# Nanobody variants against a hydrogenase nickel incorporation protein

The target is a hydrogenase nickel incorporation protein from Bacillota.

Target sequence: MHDMILLSKISRTLSECCSSNKILKIGKVVIAVNSYSHVNENNLYDYLRNYNEDITDESTEVKIEIENLPNQMAIIKNIEGYQYEDEK

Starting nanobody (VHH): EVKLVESGGGLVQPGGSLRLSCAASGFISGIIMMGWYRQTPGKQRDLVADIFRSGETFYGDSVKGRFTISRDNTKNTVYLQMNSLKPEDTAVYYCAAVYWGLTQYLYWGQGTQVTVSS

This is the structural model for those sequences.
């Protein structure tokens, strides 16, 4: 169980960002972490599919970028997805 | 732009307590997380505590059970109650805020020194 705090924080952040921006499903997300993080594209994808299945699917693309960030910090660099239908 | 102003640092004896404050101003409606990170010379800033808009909190392992993060009703100020302080808690403590816009932005306060020494 490596970086469970960071994975949980990313999951919470995505839930709040999608709600605030009316995103129903994530098509692609780019997350920045520091070089010491054990979070990678595979373990983040698996985590999101288990804990954020309401806003992800099999086609959701997860990308990781490395930045000079604090330990246990993650920043969403880009998020693309489908909007709520009633936005007409 | 978000501005963060920390206060409450200082010198304290082992076993003592301090309470840090961080007041946010500017375009604060987009803040999704506020927290505290600490740094000693030559090291990366490490998580002390985060509090999300939802009220959910996260703590670094070395402070869990001793430190408590809270936010007042206005969501403009976060507090860090530090109890049972140890010499290894000596660091510069930075307030952080993550703002959601087209992308996320990370904002920092100026830092406040906490020194735990006999």

All structures and effects come from computational prediction, and none has been confirmed by experiment.

## CDR2 at the target helix, CDR3 at the strand

The first design, R53S+Q104I (numbered sequentially along the chain), has lower predicted affinity than the starting nanobody, which remains the current lead. In CDR2, Ser53 trades the arginine's hydrogen bond to target Ser20 for one to target Glu16. In CDR3, Ile104 still lies against target Ile75 and Ile76, but it lacks the hydrogen bonds that Gln104 makes to the Ile76 backbone through its side chain and main chain. Either mutation could be responsible.

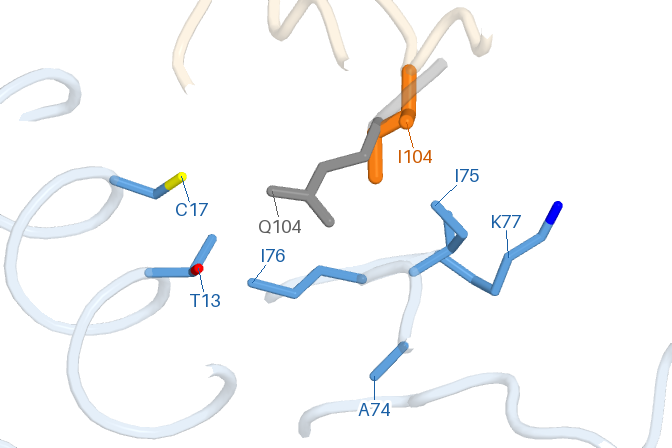
Q104I is shown with the old side chain in gray, the new one in orange and target residues, including Ile75, Ile76 and Lys77, in blue. The close-ups each come from a single predicted structure, whose polar contacts are dashed; the text follows the consensus of the predictions, so the two can differ.

F52Y+F58L lowers predicted affinity sharply. In the current lead, these two phenylalanines cover one face of a target helix, Phe52 over Lys9, Arg12 and Thr13, and Phe58 over Ile5, Ser8 and Lys9. The variant cannot be placed reliably on the target, so there are no new contacts to show whether the added hydroxyl or the lost ring matters more.

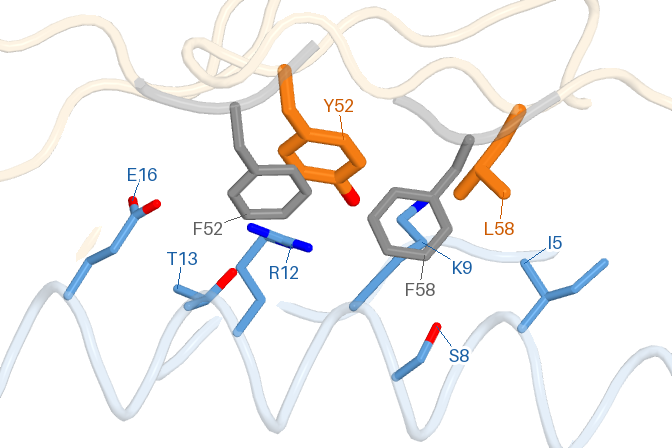
F52Y+F58L is shown beside target Ile5, Ser8, Lys9, Arg12 and Thr13.

With F52M+S54G, predicted affinity is about unchanged, and the mutations are not kept. Binder Met52 retains only the contact with target Arg12, while the serine removed from position 54 only grazed the helix. Other contacts shift, with binder Ile32 reaching target Glu16 and binder Trp100 moving from target Ile76 and Ile79 to Ser20. A flexible hydrophobic side chain seems acceptable at 52, at least in this pairing.

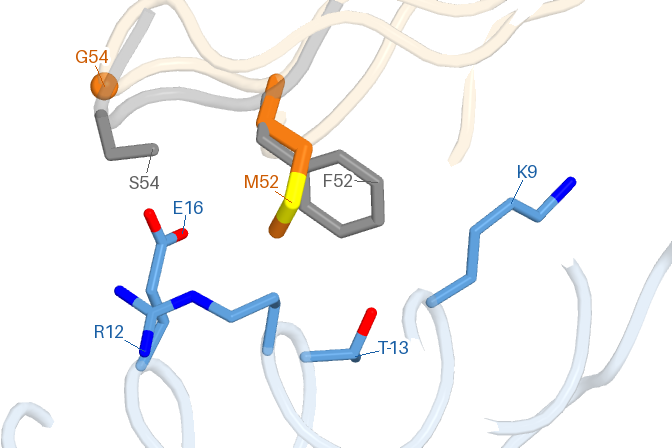
F52M+S54G is shown near target Lys9, Arg12, Thr13 and Glu16.

Q104L alone gives lower predicted affinity. Leucine keeps the packing against target Ile75 and Ile76, but the hydrogen bonds to the Ile76 backbone disappear, and binder Met33 and Trp100 also lose contacts. Although the neighboring target side chains are hydrophobic, the strand's backbone is polar, and the glutamine amide probably supplies a partner that leucine cannot.

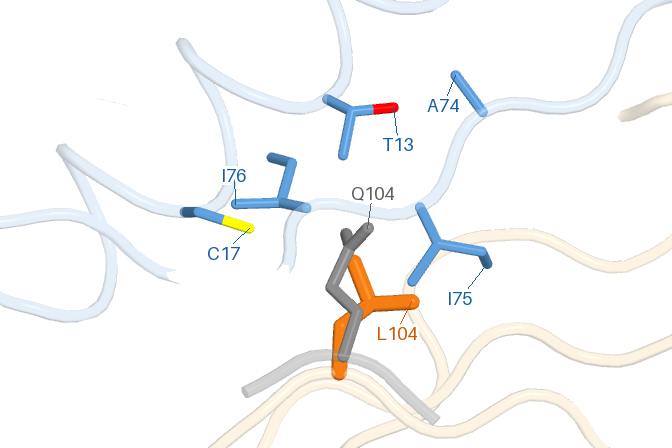
Q104L is shown next to target Ala74, Ile75 and Ile76.

Predicted affinity is far lower for I32R+F52S. Binder Ile32 only brushes target Thr13, Glu16 and Cys17, whereas binder Phe52 rests firmly on the same helix. No dependable complex emerges for the variant. Losing the ring's nonpolar surface is a plausible cause, but so is placing a long, charged side chain at 32.

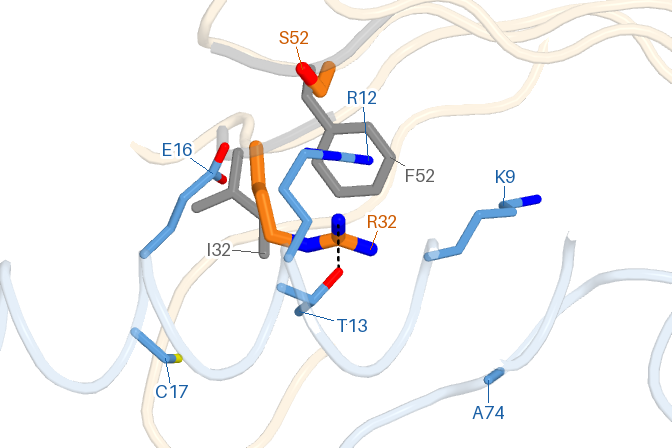
I32R+F52S is shown with target Lys9, Arg12, Thr13, Glu16 and Cys17.

D50G+F52S also comes out far lower in predicted affinity, again with no trustworthy placement. The mutations remove both the carboxylate that forms a salt bridge with target Lys9 and a ring that lies against that lysine. The recurrence of F52S suggests that serine is too small or polar here, though it is never tested alone.

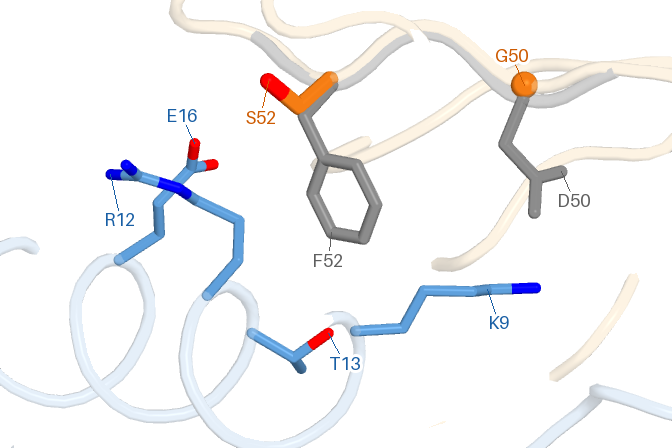
D50G+F52S is laid onto the earlier design's pose, with target Lys9, Arg12, Thr13 and Glu16.

## The CDR3 loop and the flanks of CDR2

E56D+L106E leaves predicted affinity roughly level, so the starting nanobody is still the current lead. Binder Asp56 preserves the salt bridge to target Arg12 despite its shorter reach. Binder Glu106 touches target Ile75 where leucine touched Met73, and binder Trp108 picks up that methionine. Both mutated positions appear to allow some variation.

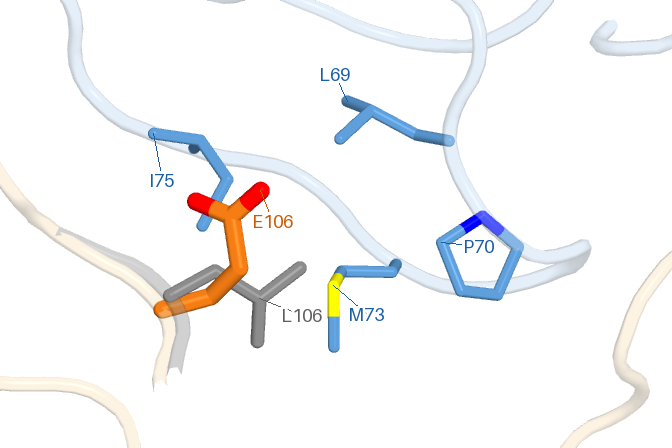
L106E is shown among target Leu69, Pro70, Met73 and Ile75.

T103P raises predicted affinity, and this design becomes the current lead. Binder Thr103 hydrogen-bonds to the backbone of target Ile76 and Lys77, and proline gives up those bonds and rests against Lys77 instead. Its neighbor Leu102 now packs against target Ile76 and Ile79, while binder Met33, Gln44 and Trp100 lose contacts. Proline restricts the backbone, so it may hold CDR3 in a shape that fits the strand well enough to outweigh the losses.

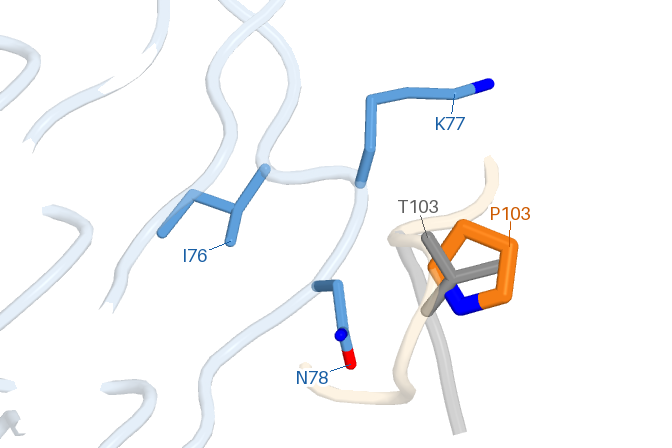
T103P is shown beside target Ile76, Lys77 and Asn78.

On this Pro103 background, F58T+Q104L has lower predicted affinity. Binder Thr58 reaches only target Lys9, giving up the ring's contacts with Ile5 and Ser8. Binder Leu104 keeps the main-chain hydrogen bond to target Ile76 this time and adds a contact with target Cys17, but it cannot make the side-chain bond. The result agrees with Q104L alone, so the share due to F58T is unclear.

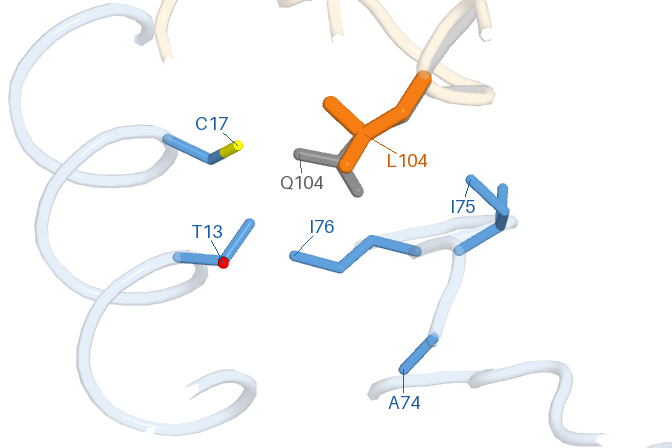
Q104L is shown with target Cys17, Ile75 and Ile76.

E56D+L102Y makes little difference to predicted affinity and is not carried forward. Binder Asp56 again pairs with target Arg12. Binder Tyr102 finds no consistent contact, whereas leucine lay against target Ile76 and Ile79. The contacts do not explain why that loss costs so little.

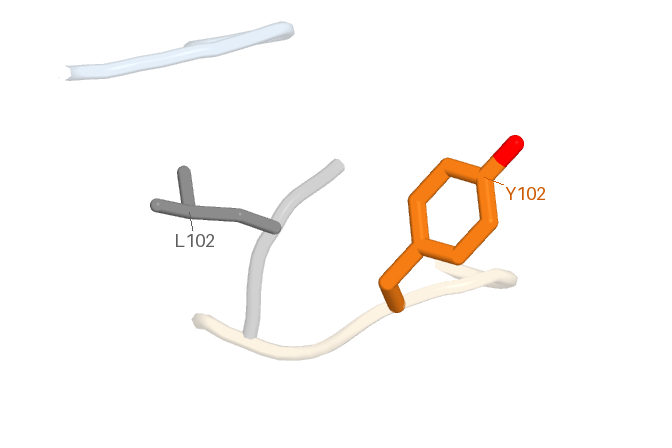
L102Y is shown with the old binder laid onto the new pose and no target residue close enough to draw.

For E56W+Q104W, predicted affinity is much lower. Binder Trp56 touches target Arg12 but has no charge to pair with it. Binder Trp104 lies against target Ile75 and Lys77 and makes no hydrogen bonds to Ile76. The bond from binder Tyr37 to target Lys9 goes too. At both sites bulk replaces a specific polar interaction, and it may also disturb the surrounding fit.

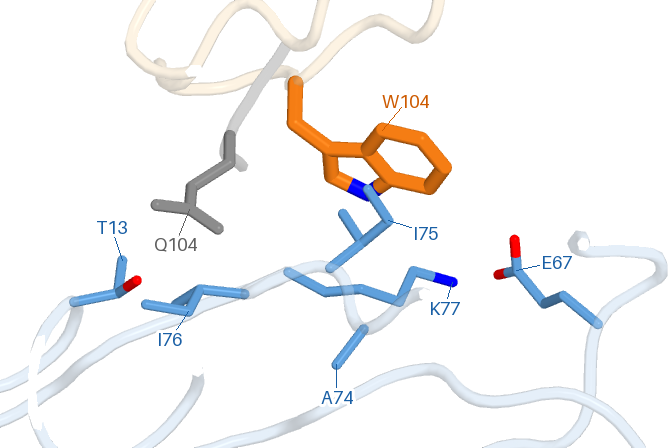
Q104W is shown near target Ile75, Ile76 and Lys77.

P103E+Q104F lowers predicted affinity. Binder Glu103 has no lasting contact with the target, so an acid placed near target Lys77 does not yield a salt bridge. Binder Phe104 covers target Ile75 and Ile76 without hydrogen bonding. Binder Leu102 also cedes target Ile76 and Ile79 to binder Trp100, as in the starting nanobody, which supports the idea that proline sets the loop's shape.

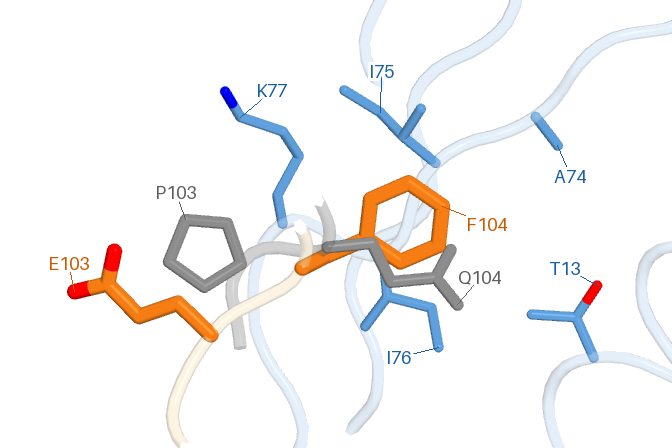
P103E+Q104F is shown along target Ala74, Ile75, Ile76 and Lys77.

## Along the helix face

The D50Q+S54N design has far lower predicted affinity. Binder Gln50 still hydrogen-bonds to target Lys9, but the salt bridge is gone, as is the bond from binder Tyr37 to that lysine. Binder Phe52 and Phe58 lose part of their helix packing. Since position 54 has little contact before or after, the lost charge at 50 is the likelier cause, although this design does not separate the two.

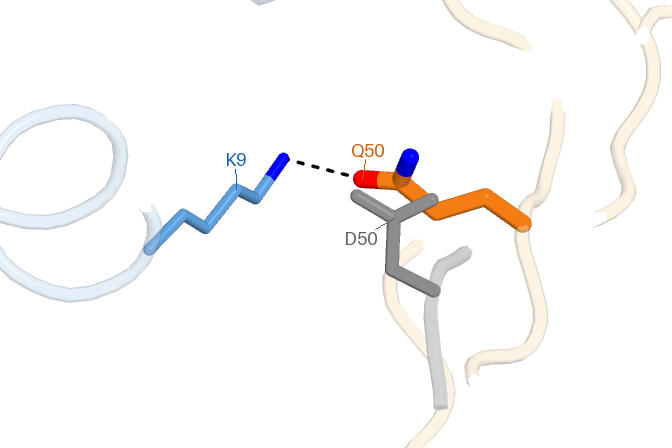
D50Q is shown with target Lys9.

Predicted affinity is higher with I32L+W100M, and both mutations join T103P in the current lead. Binder Leu32 keeps the contact with target Glu16 and extends to Thr13. Binder Met100 sits against target Ser20, whereas the tryptophan in the preceding lead touched Asn21. The new side chains may follow the helix surface more closely, but neither can be credited alone.

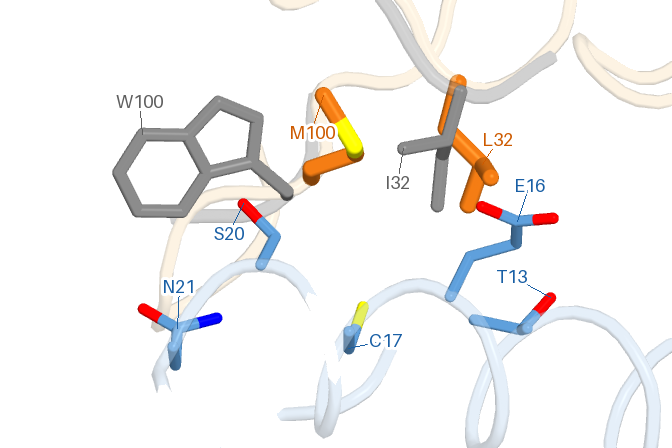
I32L+W100M is shown with target Thr13, Glu16, Cys17, Ser20 and Asn21.

F58P gives lower predicted affinity than the current lead. Proline touches target Lys9 but not Ile5 or Ser8, and binder Leu32 loses its packing against target Thr13 and Glu16. Both the smaller surface and proline's backbone constraint could contribute.

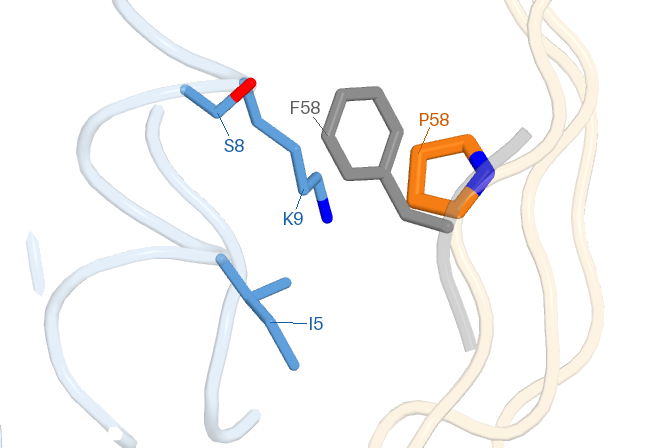
F58P is shown beside target Ile5, Ser8 and Lys9.

F58H likewise lowers predicted affinity. Histidine also keeps only target Lys9, and this time no other contacts change. A smaller, more polar ring apparently cannot stand in for phenylalanine. Threonine, proline and histidine all leave target Ile5 and Ser8 uncovered by this position, which points to that patch as the reason Phe58 is favored.

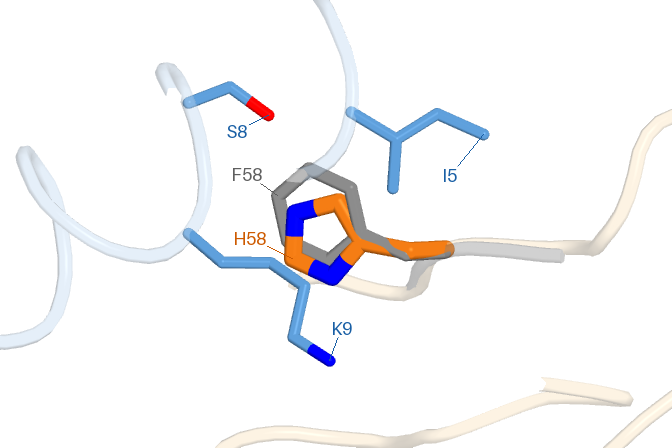
F58H is shown with target Ile5, Ser8 and Lys9.

## Between the helix and the strand

With M100F+Q104I, predicted affinity is far lower. Binder Phe100 contacts target Ser20 just as methionine does. Binder Ile104 keeps the main-chain bond to target Ile76 but lacks the side-chain bond, and its packing shifts from target Ile75 toward Cys17. This fits the other replacements of Gln104, though the contacts do not show why the drop is so large.

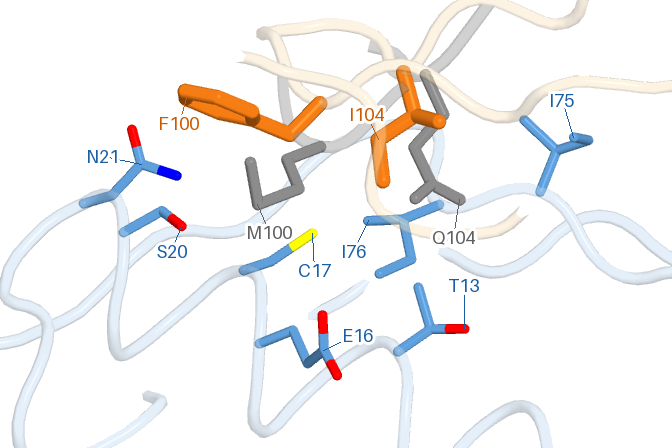
M100F+Q104I is shown among target Cys17, Ser20, Ile75 and Ile76.

L32T+F52R lowers predicted affinity by a wide margin. Binder Arg52 forms a salt bridge with target Glu16 and hydrogen bonds to target Thr13 and the Lys9 backbone, replacing the phenylalanine's packing against Lys9 and Arg12. Binder Thr32 only skims target Glu16. The new polar bonds may fail to repay the lost nonpolar packing and the cost of stripping water from a charged group.

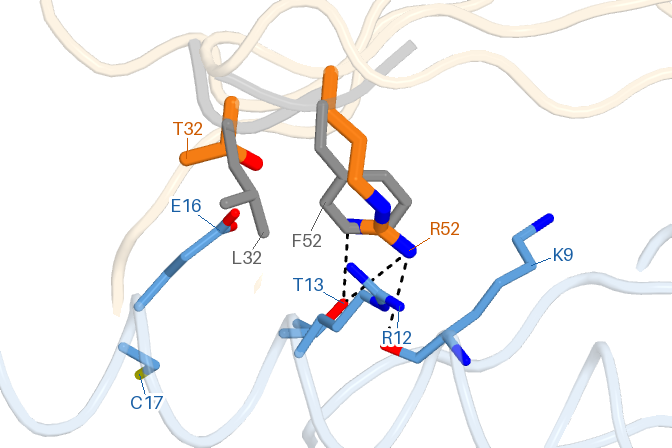
L32T+F52R is shown near target Lys9, Arg12, Thr13 and Glu16.

G101S+L102Y has higher predicted affinity and becomes the current lead. Binder Tyr102 keeps the leucine's contacts with target Ile76 and Ile79, adds target Asn21, Ile23 and Asn78, and hydrogen-bonds to the Ile79 backbone. Binder Ser101 only brushes target Asn21, while binder Met33 and Gln44 regain target Met73 and Asn68, respectively. The same tyrosine found no partner in E56D+L102Y, so its fit seems to depend on its surroundings. Ser101 may orient it, but Leu32 and Met100 are also new since that design.

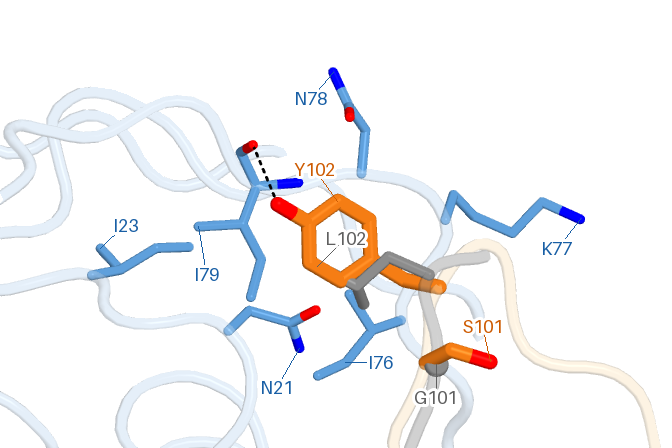
G101S+L102Y is shown with target Asn21, Ile23, Ile76, Asn78 and Ile79.

## The whole interface

The best design overall is I32L+W100M+G101S+L102Y+T103P. Its predicted affinity is far higher than that of the starting nanobody, and its interface is modelled with confidence.

Final sequence: EVKLVESGGGLVQPGGSLRLSCAASGFISGILMMGWYRQTPGKQRDLVADIFRSGETFYGDSVKGRFTISRDNTKNTVYLQMNSLKPEDTAVYYCAAVYMSYPQYLYWGQGTQVTVSS

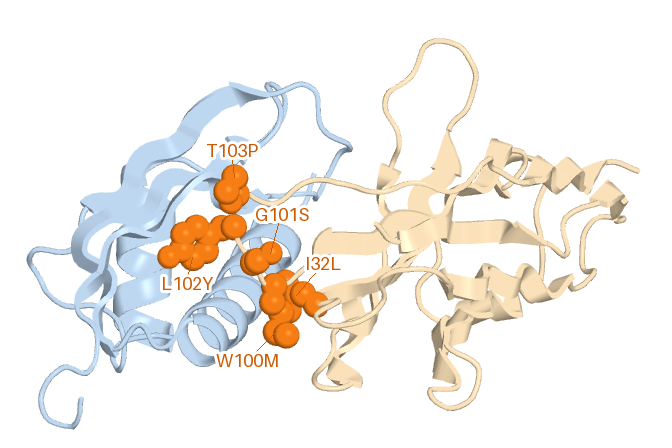
The whole final complex is shown with the target in pale blue, the binder in pale orange and the side chains that differ from the start as orange spheres.

Along the target helix, the predictions favor acids beside hydrophobic side chains. Binder Asp50 pairs with target Lys9, and either glutamate or aspartate at 56 pairs with target Arg12. Binder position 58 does best as phenylalanine, which reaches target Ile5 and Ser8. Position 52 appears to need a large nonpolar residue, either phenylalanine or, in one pairing, methionine. Further along the helix, binder Leu32 and Met100 are favored together.

Along the target strand, the predictions favor glutamine at binder position 104 to bond with the target Ile76 backbone, proline at 103, and tyrosine at 102 accompanied by Ser101, where it spans the helix end and the strand. The binder's framework residues Tyr37, Arg45, Asp46, Leu47 and Trp108 meet the target loop from Pro70 to Met73, but they are never mutated, so their preferences are untested.

The predictions argue against replacing binder Gln104 with a hydrophobic residue or putting a smaller side chain at 58. Designs that remove the charge at 50, or place serine, arginine or tyrosine at 52, all have far lower predicted affinity, although each also carries a second mutation.